The target is a DUF4440 domain-containing protein from Idiomarinaceae.

Target sequence: MRYLLLAIAVLFSAAGTAQESVKETTTKAVEAFLYGASIGAPKAHDRFWAEELTYTSSSGERFGKDHLMSGMKDAKAKNPDNVKVWYGAEDIEVKQFGDTVVFNFTLTAEEEGKVTKYFYNTGVLVHRDGRWQAVNWNATKVP

Starting nanobody binder, numbered sequentially along the chain: DVQLQASGGGSVQAGGSLRLSCVASQNISSFHRLGWYRQVPGSQRERVALIYGTIGVAAGSVEGRFTISRDNAKNSIYLQMNNLKPEDSAVYYCRAVSRGEYWGQGTQVTVSS

The predicted pose of the binder on its target:
């Protein structure tokens, strides 16, 4: 009789590490990308954009990853002390559909200590090769 | 409006440590960029450390000595300062950025040789 209580208590005391939610992992991926974009790191763009990306810009242009990456061919990441525009993500809303995520947020652009621009962003992320990658991205400027 | 209250400054001998705290009046989980700055009279504020989401970066002048962290449950931002030097003496300001920019009032750090 005394032996059953000890086994049950041991099982309940084994608190495993909580697995990160999809919101947490996709938010980390987007934040890593936005940090890399702020410092102008081509590798952050290359890692985040899937090969089949469709990007629709706030100016109404549509292009793929090759076009996007061509604009940073010779770019080198800046020291964070030299960054003039910091990008941020606010109002994050995540919707999961199996291995696909719709990631909505307000992109902020901070220049000289002030947020000067806002964009409503929608991304479609897939989990592939051990990471979240964007297969679709849309940005709309907030007036 | 968001209020930031910085504390934890004081006087310390060179080689010592201090931990600065900054408590926000509301939830900081929405702030994408948090940081610590310092200012010596007559100079511009300089960034000492930033935290971007989960990415913490110290400025080169304090790399390996200072560590920024956040505790969203306590609405707090921290700066752990180790191996302090006289040139680290300054007023330290916390900063939070979201749609707006908010600064703490500052806390004095004085490092004697």
């Amino acid at each position: 009789m005394r032996y059953l209580l000890l086994a049950i208590a041991v099982l309940f005391s084994a608190a495993g590490t909580a697995q990160e939610s999809v919101k947490e992992t996709t938010t980390k991926a987007v934040e890593a990308f936005l940090y890399g974009a702020s410092i102008g790191a081509p590798k952050a763009h290359d890692r985040f954009w899937a090969e089949e990306l469709t990007y629709t810009s706030s100016s109404g242009e549509r292009f793929g990853k090759d076009h996007l990456m061509s604009g940073m061919k010779d770019a080198k990441a800046k020291n964070p002390d030299n960054v003039k525009v910091w990008y941020g993500a606010e109002d994050i809303e995540v919707k999961q559909f199996g291995d696909t995520v719709v990631f909505n947020f307000t992109l902020t652009a901070e220049e000289e200590g002030k947020v000067t621009k806002y964009f409503y962003n929608t991304g479609v992320l897939v989990h592939r090769d051990g990471r979240w990658q964007a297969v679709n991205w849309n940005a709309t400027k907030v007036p | 409006d968001v209020q930031l209250q910085a504390s934890g400054g004081g006087s310390v001998q060179a080689g010592g440590s201090l931990r600065l705290s900054c408590v926000a009046s509301q939830n900081i989980s929405s702030f994408h960029r948090l940081g610590w700055y310092r200012q010596v009279p007559g100079s511009q504020r300089e960034r000492v450390a930033l935290i971007y989401g989960t990415i913490g970066v110290a400025a080169g002048s304090v790399e390996g000595r200072f560590t920024i962290s956040r505790d969203n449950a306590k609405n707090s931002i921290y700066l752990q300062m180790n191996n302090l030097k006289p040139e680290d003496s300054a007023v330290y300001y916390c900063r939070a950025v979201s749609r707006g920019e908010y600064w703490g009032q500052g806390t004095q750090v004085t490092v004697s040789s």

All structures and outcomes described here are computed predictions about the interface, not measurements.

In the binder's CDR2, Y52 rests against target E31, L34, Y35 and Y87 and hydrogen-bonds to the Y87 backbone. Is Y52→F bad news for predicted binding?

Result: No, neither good nor bad, and the starting design remains the running best. F52 loses the hydrogen bond but keeps the packing and adds target W86, suggesting that the ring matters more than its hydroxyl.

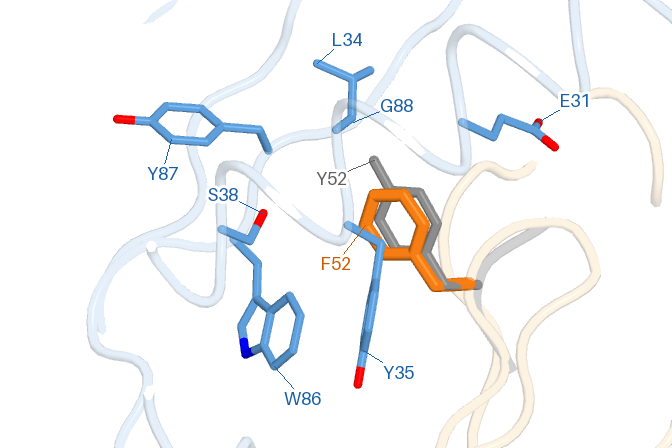
Y52→F, with the old side chain in gray, the new one in orange, and target residues including L34, Y35, W86 and Y87 in blue. In every panel, a dashed line is a polar contact in that particular model; the text follows the consensus of the predictions, so the two can differ.

Binder T54 in CDR2 grazes target K28 and E31, while R99 in CDR3 forms salt bridges with target E90 and D91 and backbone hydrogen bonds to E90 and Y118. Is T54→R/R99→L likely to make the binder stickier?

Result: No, it is predicted to be far less sticky and is dropped. The variant cannot be placed reliably on the target, so contacts offer no explanation, and neither edit can be blamed alone.

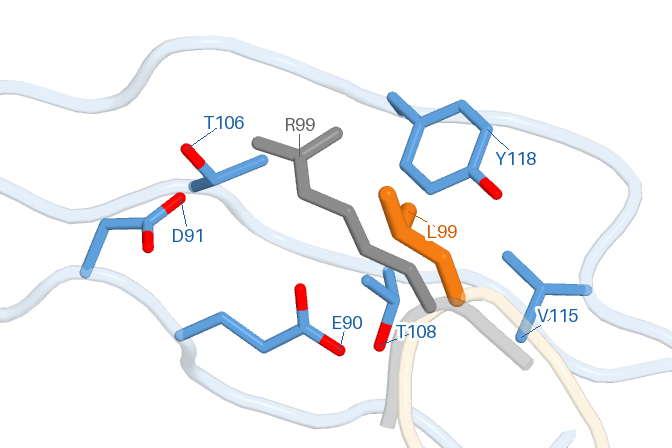
R99→L laid onto the earlier design's pose, near target E90, D91 and Y118.

Binder R33 in CDR1 lies against target W86 and forms a salt bridge with E110, while binder R99 pairs with target E90 and D91. Can you tell whether R33→Q/R99→G damages the interface?

Result: Yes, predicted binding suffers, and both arginines stay. No dependable pose emerges. Removing positive charges that face acidic residues is a plausible cost, but the two edits' effects cannot be separated.

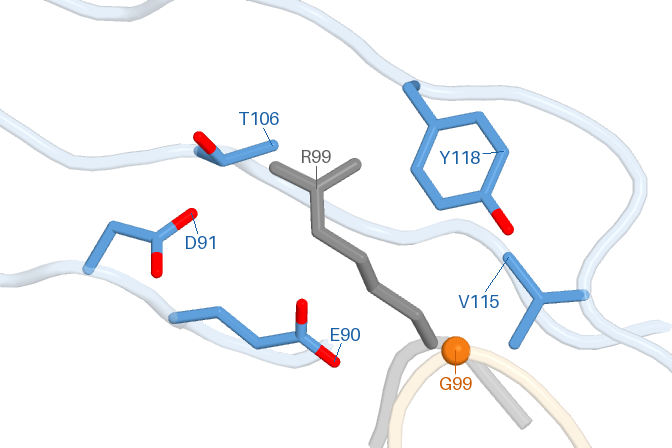
R99→G laid onto the earlier design's pose, near target E90, D91 and Y118.

Binder T54 makes only glancing contact with target K28 and E31. How does T54→S alter the interaction?

Result: The modelled interaction is enhanced, and this variant becomes the running best. Serine keeps the hydroxyl, sheds a methyl group and brushes the same helical residues. Binder R99 loses its backbone hydrogen bond to target Y118. These contacts do not explain the gain.

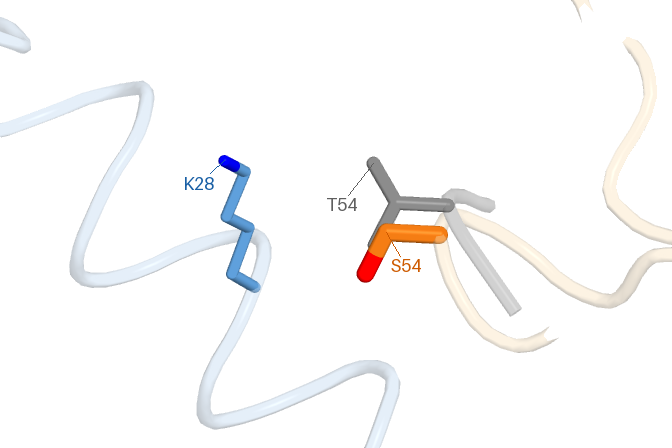
T54→S beside target K28.

With S54 in place, binder Y52 touches target E31, L34, Y35, W86 and Y87, still bonding to the Y87 backbone. Could you check whether Y52→F gives the target a stronger partner?

Result: No, the prediction is an equivalent partner, so Y52 stays. Phenylalanine meets the same neighbors, and aromatic packing again seems sufficient in this largely hydrophobic site.

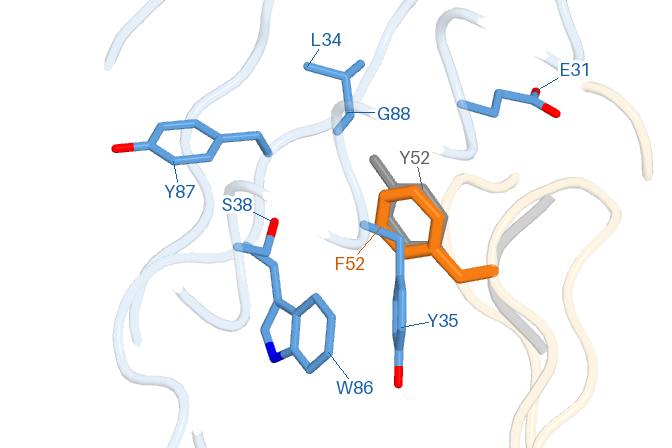
Y52→F among target E31, L34, Y35, W86 and Y87.

In CDR3, binder E101 sits against G113 in a target loop. Should the E101→I variant bind worse than the running best?

Result: No, it is expected to bind far better and is carried forward. I101 contacts target E110, G113 and V115. Elsewhere, binder V57 gains packing with target P80, the binder's G60 backbone bonds to target D81, and binder R99 loses its salt bridge to target E90. Isoleucine probably helps by adding nonpolar contact while removing a negative charge near target E110.

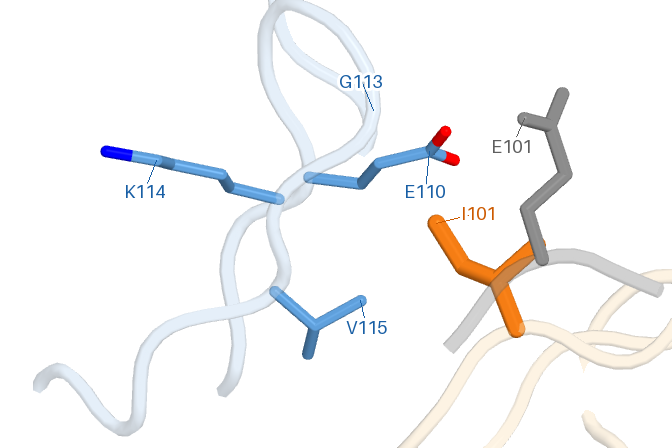
E101→I beside target E110, G113, K114 and V115.

Binder H32 in CDR1 leans on target G88 and hydrogen-bonds to E90, while binder Y52 lies between the target's helix and its W86 and Y87. Is H32→R/Y52→F bad news for binding?

Result: Yes, predicted binding weakens, and neither edit is kept. R32 trades histidine's contacts for a salt bridge with target E31, and F52 retains the ring's packing. Binder R99 and I101 lose packing with target E90 and V115, respectively. Since Y52→F alone has been neutral so far, R32 is the likelier cause.

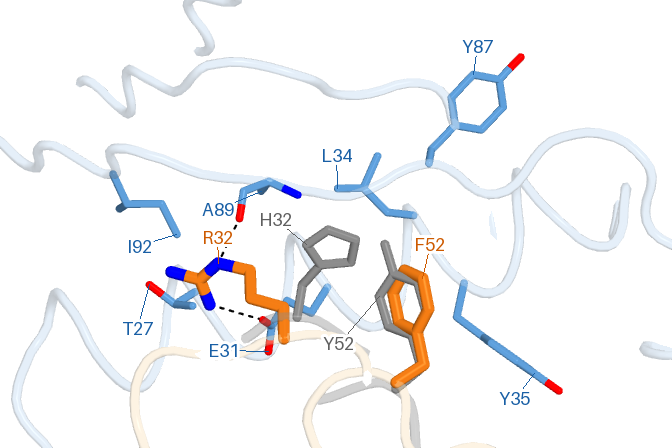
H32→R/Y52→F with target residues including E31, L34, Y35, Y87 and A89.

Binder I55 in CDR2 presses against target Y35. Is I55→V likely to make the binder stickier?

Result: No, it is computed to be far less sticky, and I55 stays. Valine, one carbon smaller, still reaches target Y35, and binder R99 gains a backbone hydrogen bond to target E90. The contacts leave so large a loss unexplained.

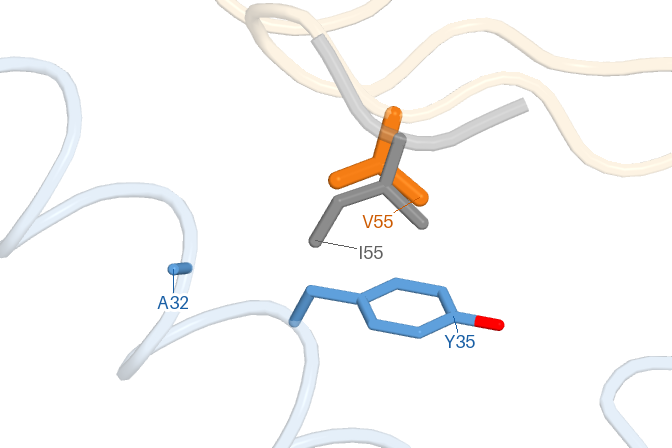
I55→V beside target A32 and Y35.

Binder H32 touches target G88 and hydrogen-bonds to E90. Would you say that H32→W damages the interface?

Result: Yes, binding is predicted to suffer, so histidine remains. W32 spreads across target W86, Y87, G88 and E110 and keeps a hydrogen bond to E90, which also gains one from the binder's R99 backbone. The broader contact does not account for the outcome, though the bulky ring may be awkward to accommodate.

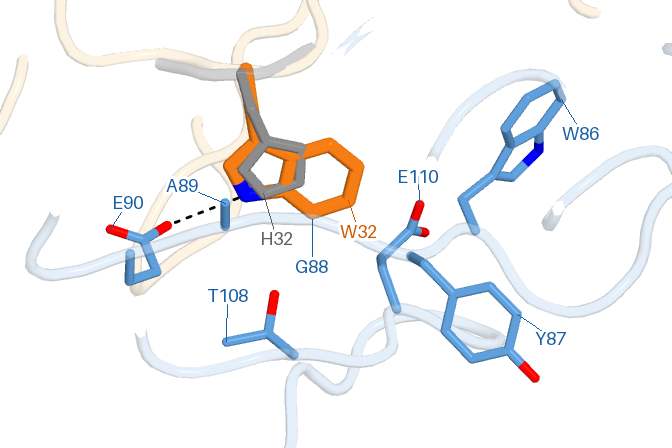
H32→W with target residues including W86, Y87, G88, E90 and E110.

In the running best, which carries S54 and I101, binder Y52 retains its packing and its bond to the target's Y87 backbone. How does Y52→F alone alter this interaction?

Result: Predicted binding is essentially unaltered, and the running best stands. F52 keeps the same packing partners, while contacts from binder H32 and R99 rearrange around target E90. The hydroxyl again looks dispensable, which points more firmly to R32 as the problem in H32→R/Y52→F.

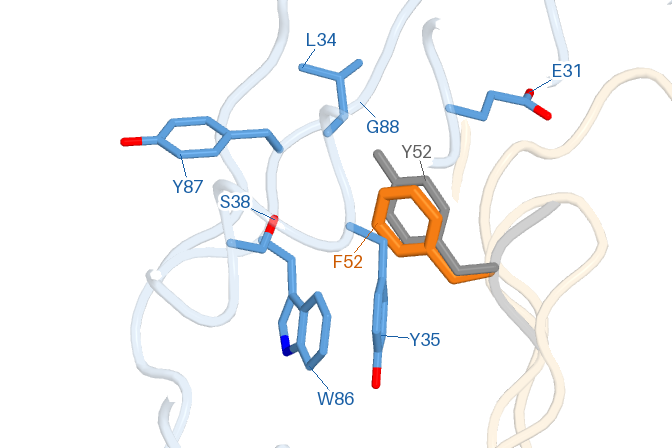
Y52→F surrounded by target E31, L34, Y35, W86 and Y87.

Binder S98 in CDR3 only skims target E90 and V115. Does S98→L give the target a stronger partner than the running best?

Result: No, the modelled partner is about equivalent, and S98 stays. L98 finds no lasting contact, and the binder shifts. Its S30 and F31 engage target E31, with F31 also reaching target T27, while its H32 loses target G88 and E90 and its R33 loses the salt bridge to target E110. These gains and losses may cancel.

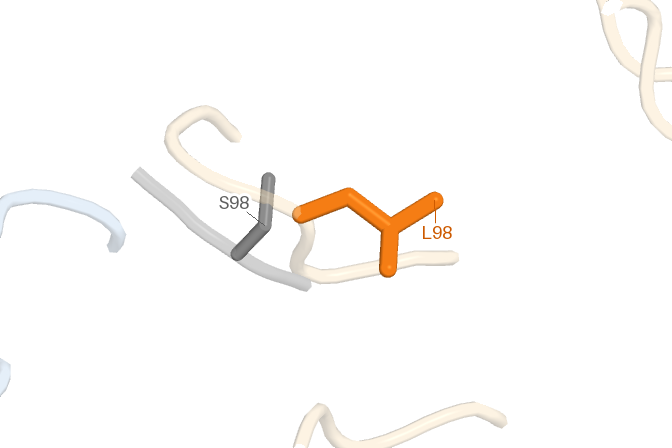
S98→L, with the old binder laid onto the new pose and no target residue close enough to draw.

Binder I101 nestles against target E110, G113 and V115. Should we expect the I101→M variant to bind worse?

Result: Yes, it is predicted to bind far worse and is set aside. Of those partners, M101 keeps only G113. Target E90 loses its hydrogen bond with binder H32 and its packing with binder R99, though it gains a bond to that arginine's backbone. Hydrophobicity alone seems insufficient, and branched isoleucine probably fits better than flexible methionine.

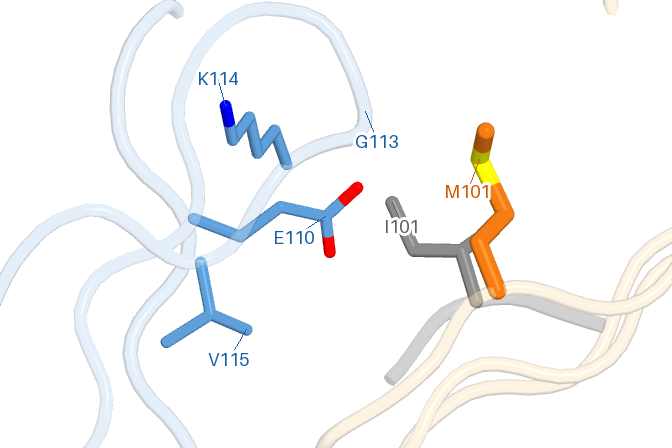
I101→M beside target E110, G113, K114 and V115.

Binder Y52 occupies its site beside target Y35 and Y87, while binder R99 lies against target E90 and forms a salt bridge with D91. Is Y52→F/R99→N bad news for binding?

Result: No, it is good news for predicted binding, and both edits enter the running best. The pose shifts, and N99 makes a backbone-to-backbone hydrogen bond with target G113. F52 contacts target L34, Y35, W86 and Y87 but no longer E31. Binder framework residue R47 exchanges its bond to the target's P80 backbone for packing there and a bond to N79. Binder L50 and I55 lose contact with target W86 and Y35, respectively. Because Y52→F alone is neutral in this same design, N99 probably drives the gain, perhaps by letting CDR3 settle against the target loop, although the edits may cooperate.

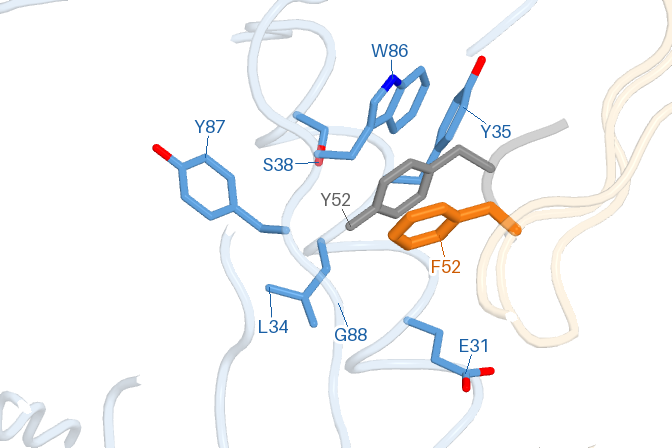
Y52→F with target residues including L34, Y35, W86 and Y87.

Binder I55 now rests on target E31 and A32, and its CDR2 neighbor G56 has no consistent target contact. Is I55→V/G56→T likely to make the binder stickier?

Result: Yes, it is predicted to be stickier, and both edits are kept. V55 meets target A32 and Y35, T56 makes no stable contact, and binder H32 lets go of target E90. Since I55→V alone was strongly unfavorable earlier, the shifted pose or an effect of threonine on loop shape may make the difference. Neither edit can take sole credit.

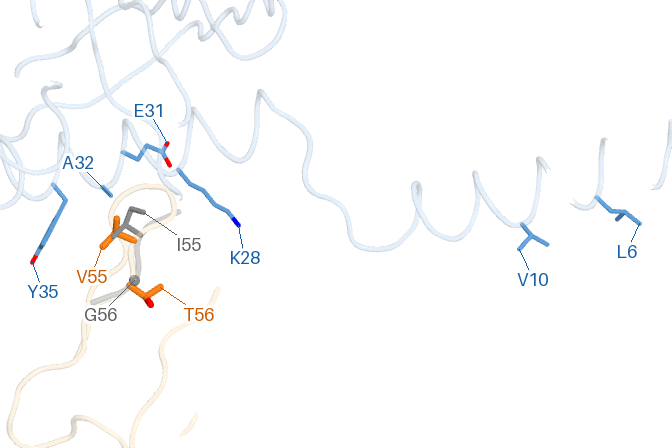
I55→V/G56→T with target residues including K28, E31, A32 and Y35.

In CDR3, binder G100 shares a backbone-to-backbone hydrogen bond with target G113. Can you tell whether G100→K damages the interface?

Result: Yes, computed binding suffers greatly, and glycine stays. K100 has no steady partner, and neighboring N99 also loses its bond to target G113. Binder R47 and L50 lose target N79 and P80, respectively. Glycine may permit a backbone shape or close approach that a long side chain prevents.

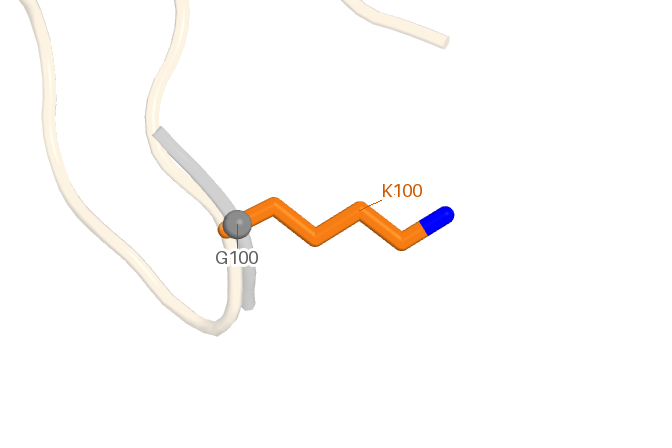
G100→K, with the old binder laid onto the new pose and no target residue near enough to show.

Binder L50 in CDR2 lies against target P80. How does L50→N alter the interaction?

Result: The predicted interaction is greatly diminished, so leucine is retained. N50 makes no persistent contact, the pose moves, and binder R47 loses its hydrogen bond to target N79. A polar amide is probably a poor substitute for leucine against the nonpolar proline ring.

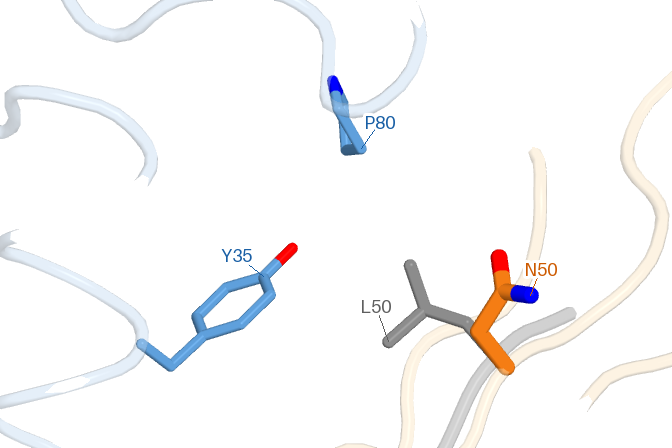
L50→N near target Y35 and P80.

Binder G100 holds target G113 through their backbones. Could you check whether G100→R gives the target a stronger partner?

Result: No, the prediction is a far weaker partner, and the edit is dropped. R100 merely grazes target G113, which loses its backbone bonds to binder positions 99 and 100 and its packing with binder V97. Binder R47 again loses target N79. As with lysine, a long, positive side chain seems to disrupt the backbone pairing.

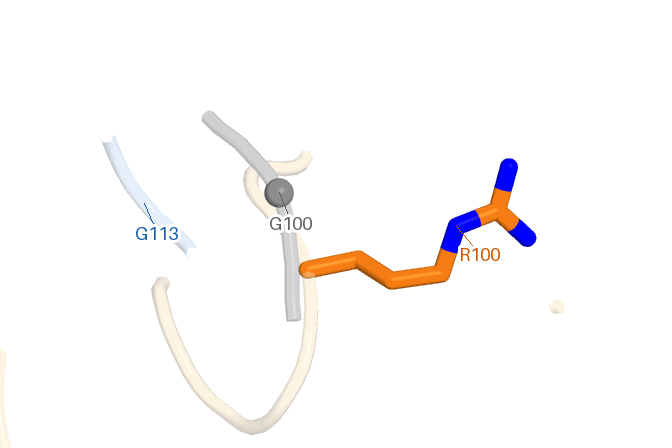
G100→R beside target G113.

Binder S54 now hydrogen-bonds to target E31 through both its backbone and its side chain. Should the S54→T variant bind worse than the running best?

Result: No, it is expected to bind about the same, and S54 stays. T54 preserves both bonds and adds packing with target K28, while binder Y37 gains a hydrogen bond to target D81. Either hydroxyl side chain seems to suit this pose, so serine's earlier advantage probably depends on context.

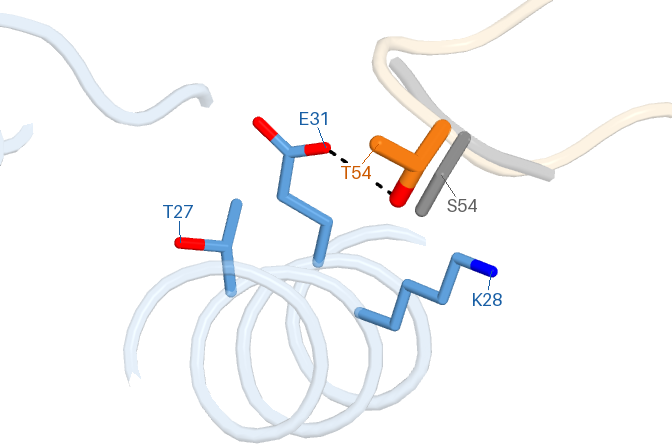
S54→T beside target T27, K28 and E31.

The best design overall carries Y52→F/T54→S/I55→V/G56→T/R99→N/E101→I. Its interface is confidently modelled, and it is predicted to bind far better than the starting design.

Final sequence: DVQLQASGGGSVQAGGSLRLSCVASQNISSFHRLGWYRQVPGSQRERVALIFGSVTVAAGSVEGRFTISRDNAKNSIYLQMNNLKPEDSAVYYCRAVSNGIYWGQGTQVTVSS

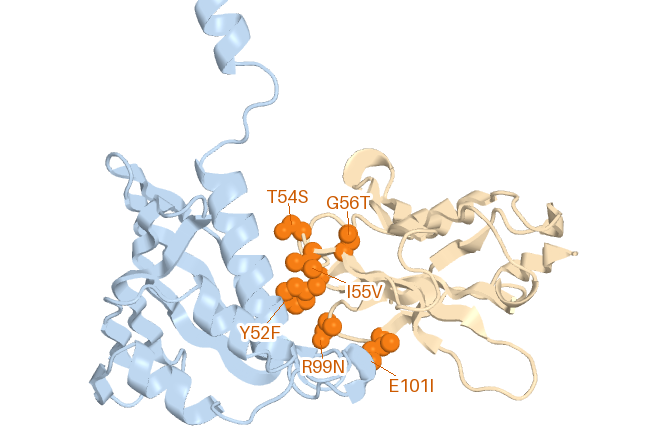
The whole final complex, with the target in pale blue, the binder in pale orange, and side chains that differ from the start as orange spheres.

The predictions favor a binder with an aromatic ring at position 52 against target L34, Y35, W86 and Y87, its hydroxyl optional. Around that ring, aliphatic side chains provide packing: binder L50 on target P80, and binder V55 and V57 on target Y35. Serine or threonine at binder position 54 bonds to target E31. Binder R33 and R47 supply positive charges for target E110 and D81, respectively, and binder H32 bonds to the target's A89 backbone.

In CDR3, the predictions favor a close fit around target G113, with backbone hydrogen bonds from binder N99 and G100 and branched hydrophobic packing from V97 and I101. They argue against long, positive side chains at binder position 100, glutamate or methionine at 101, asparagine at 50, and tryptophan or probably arginine at 32. Valine at 55 is favored only in the later pose alongside T56, so avoid transferring that edit on its own.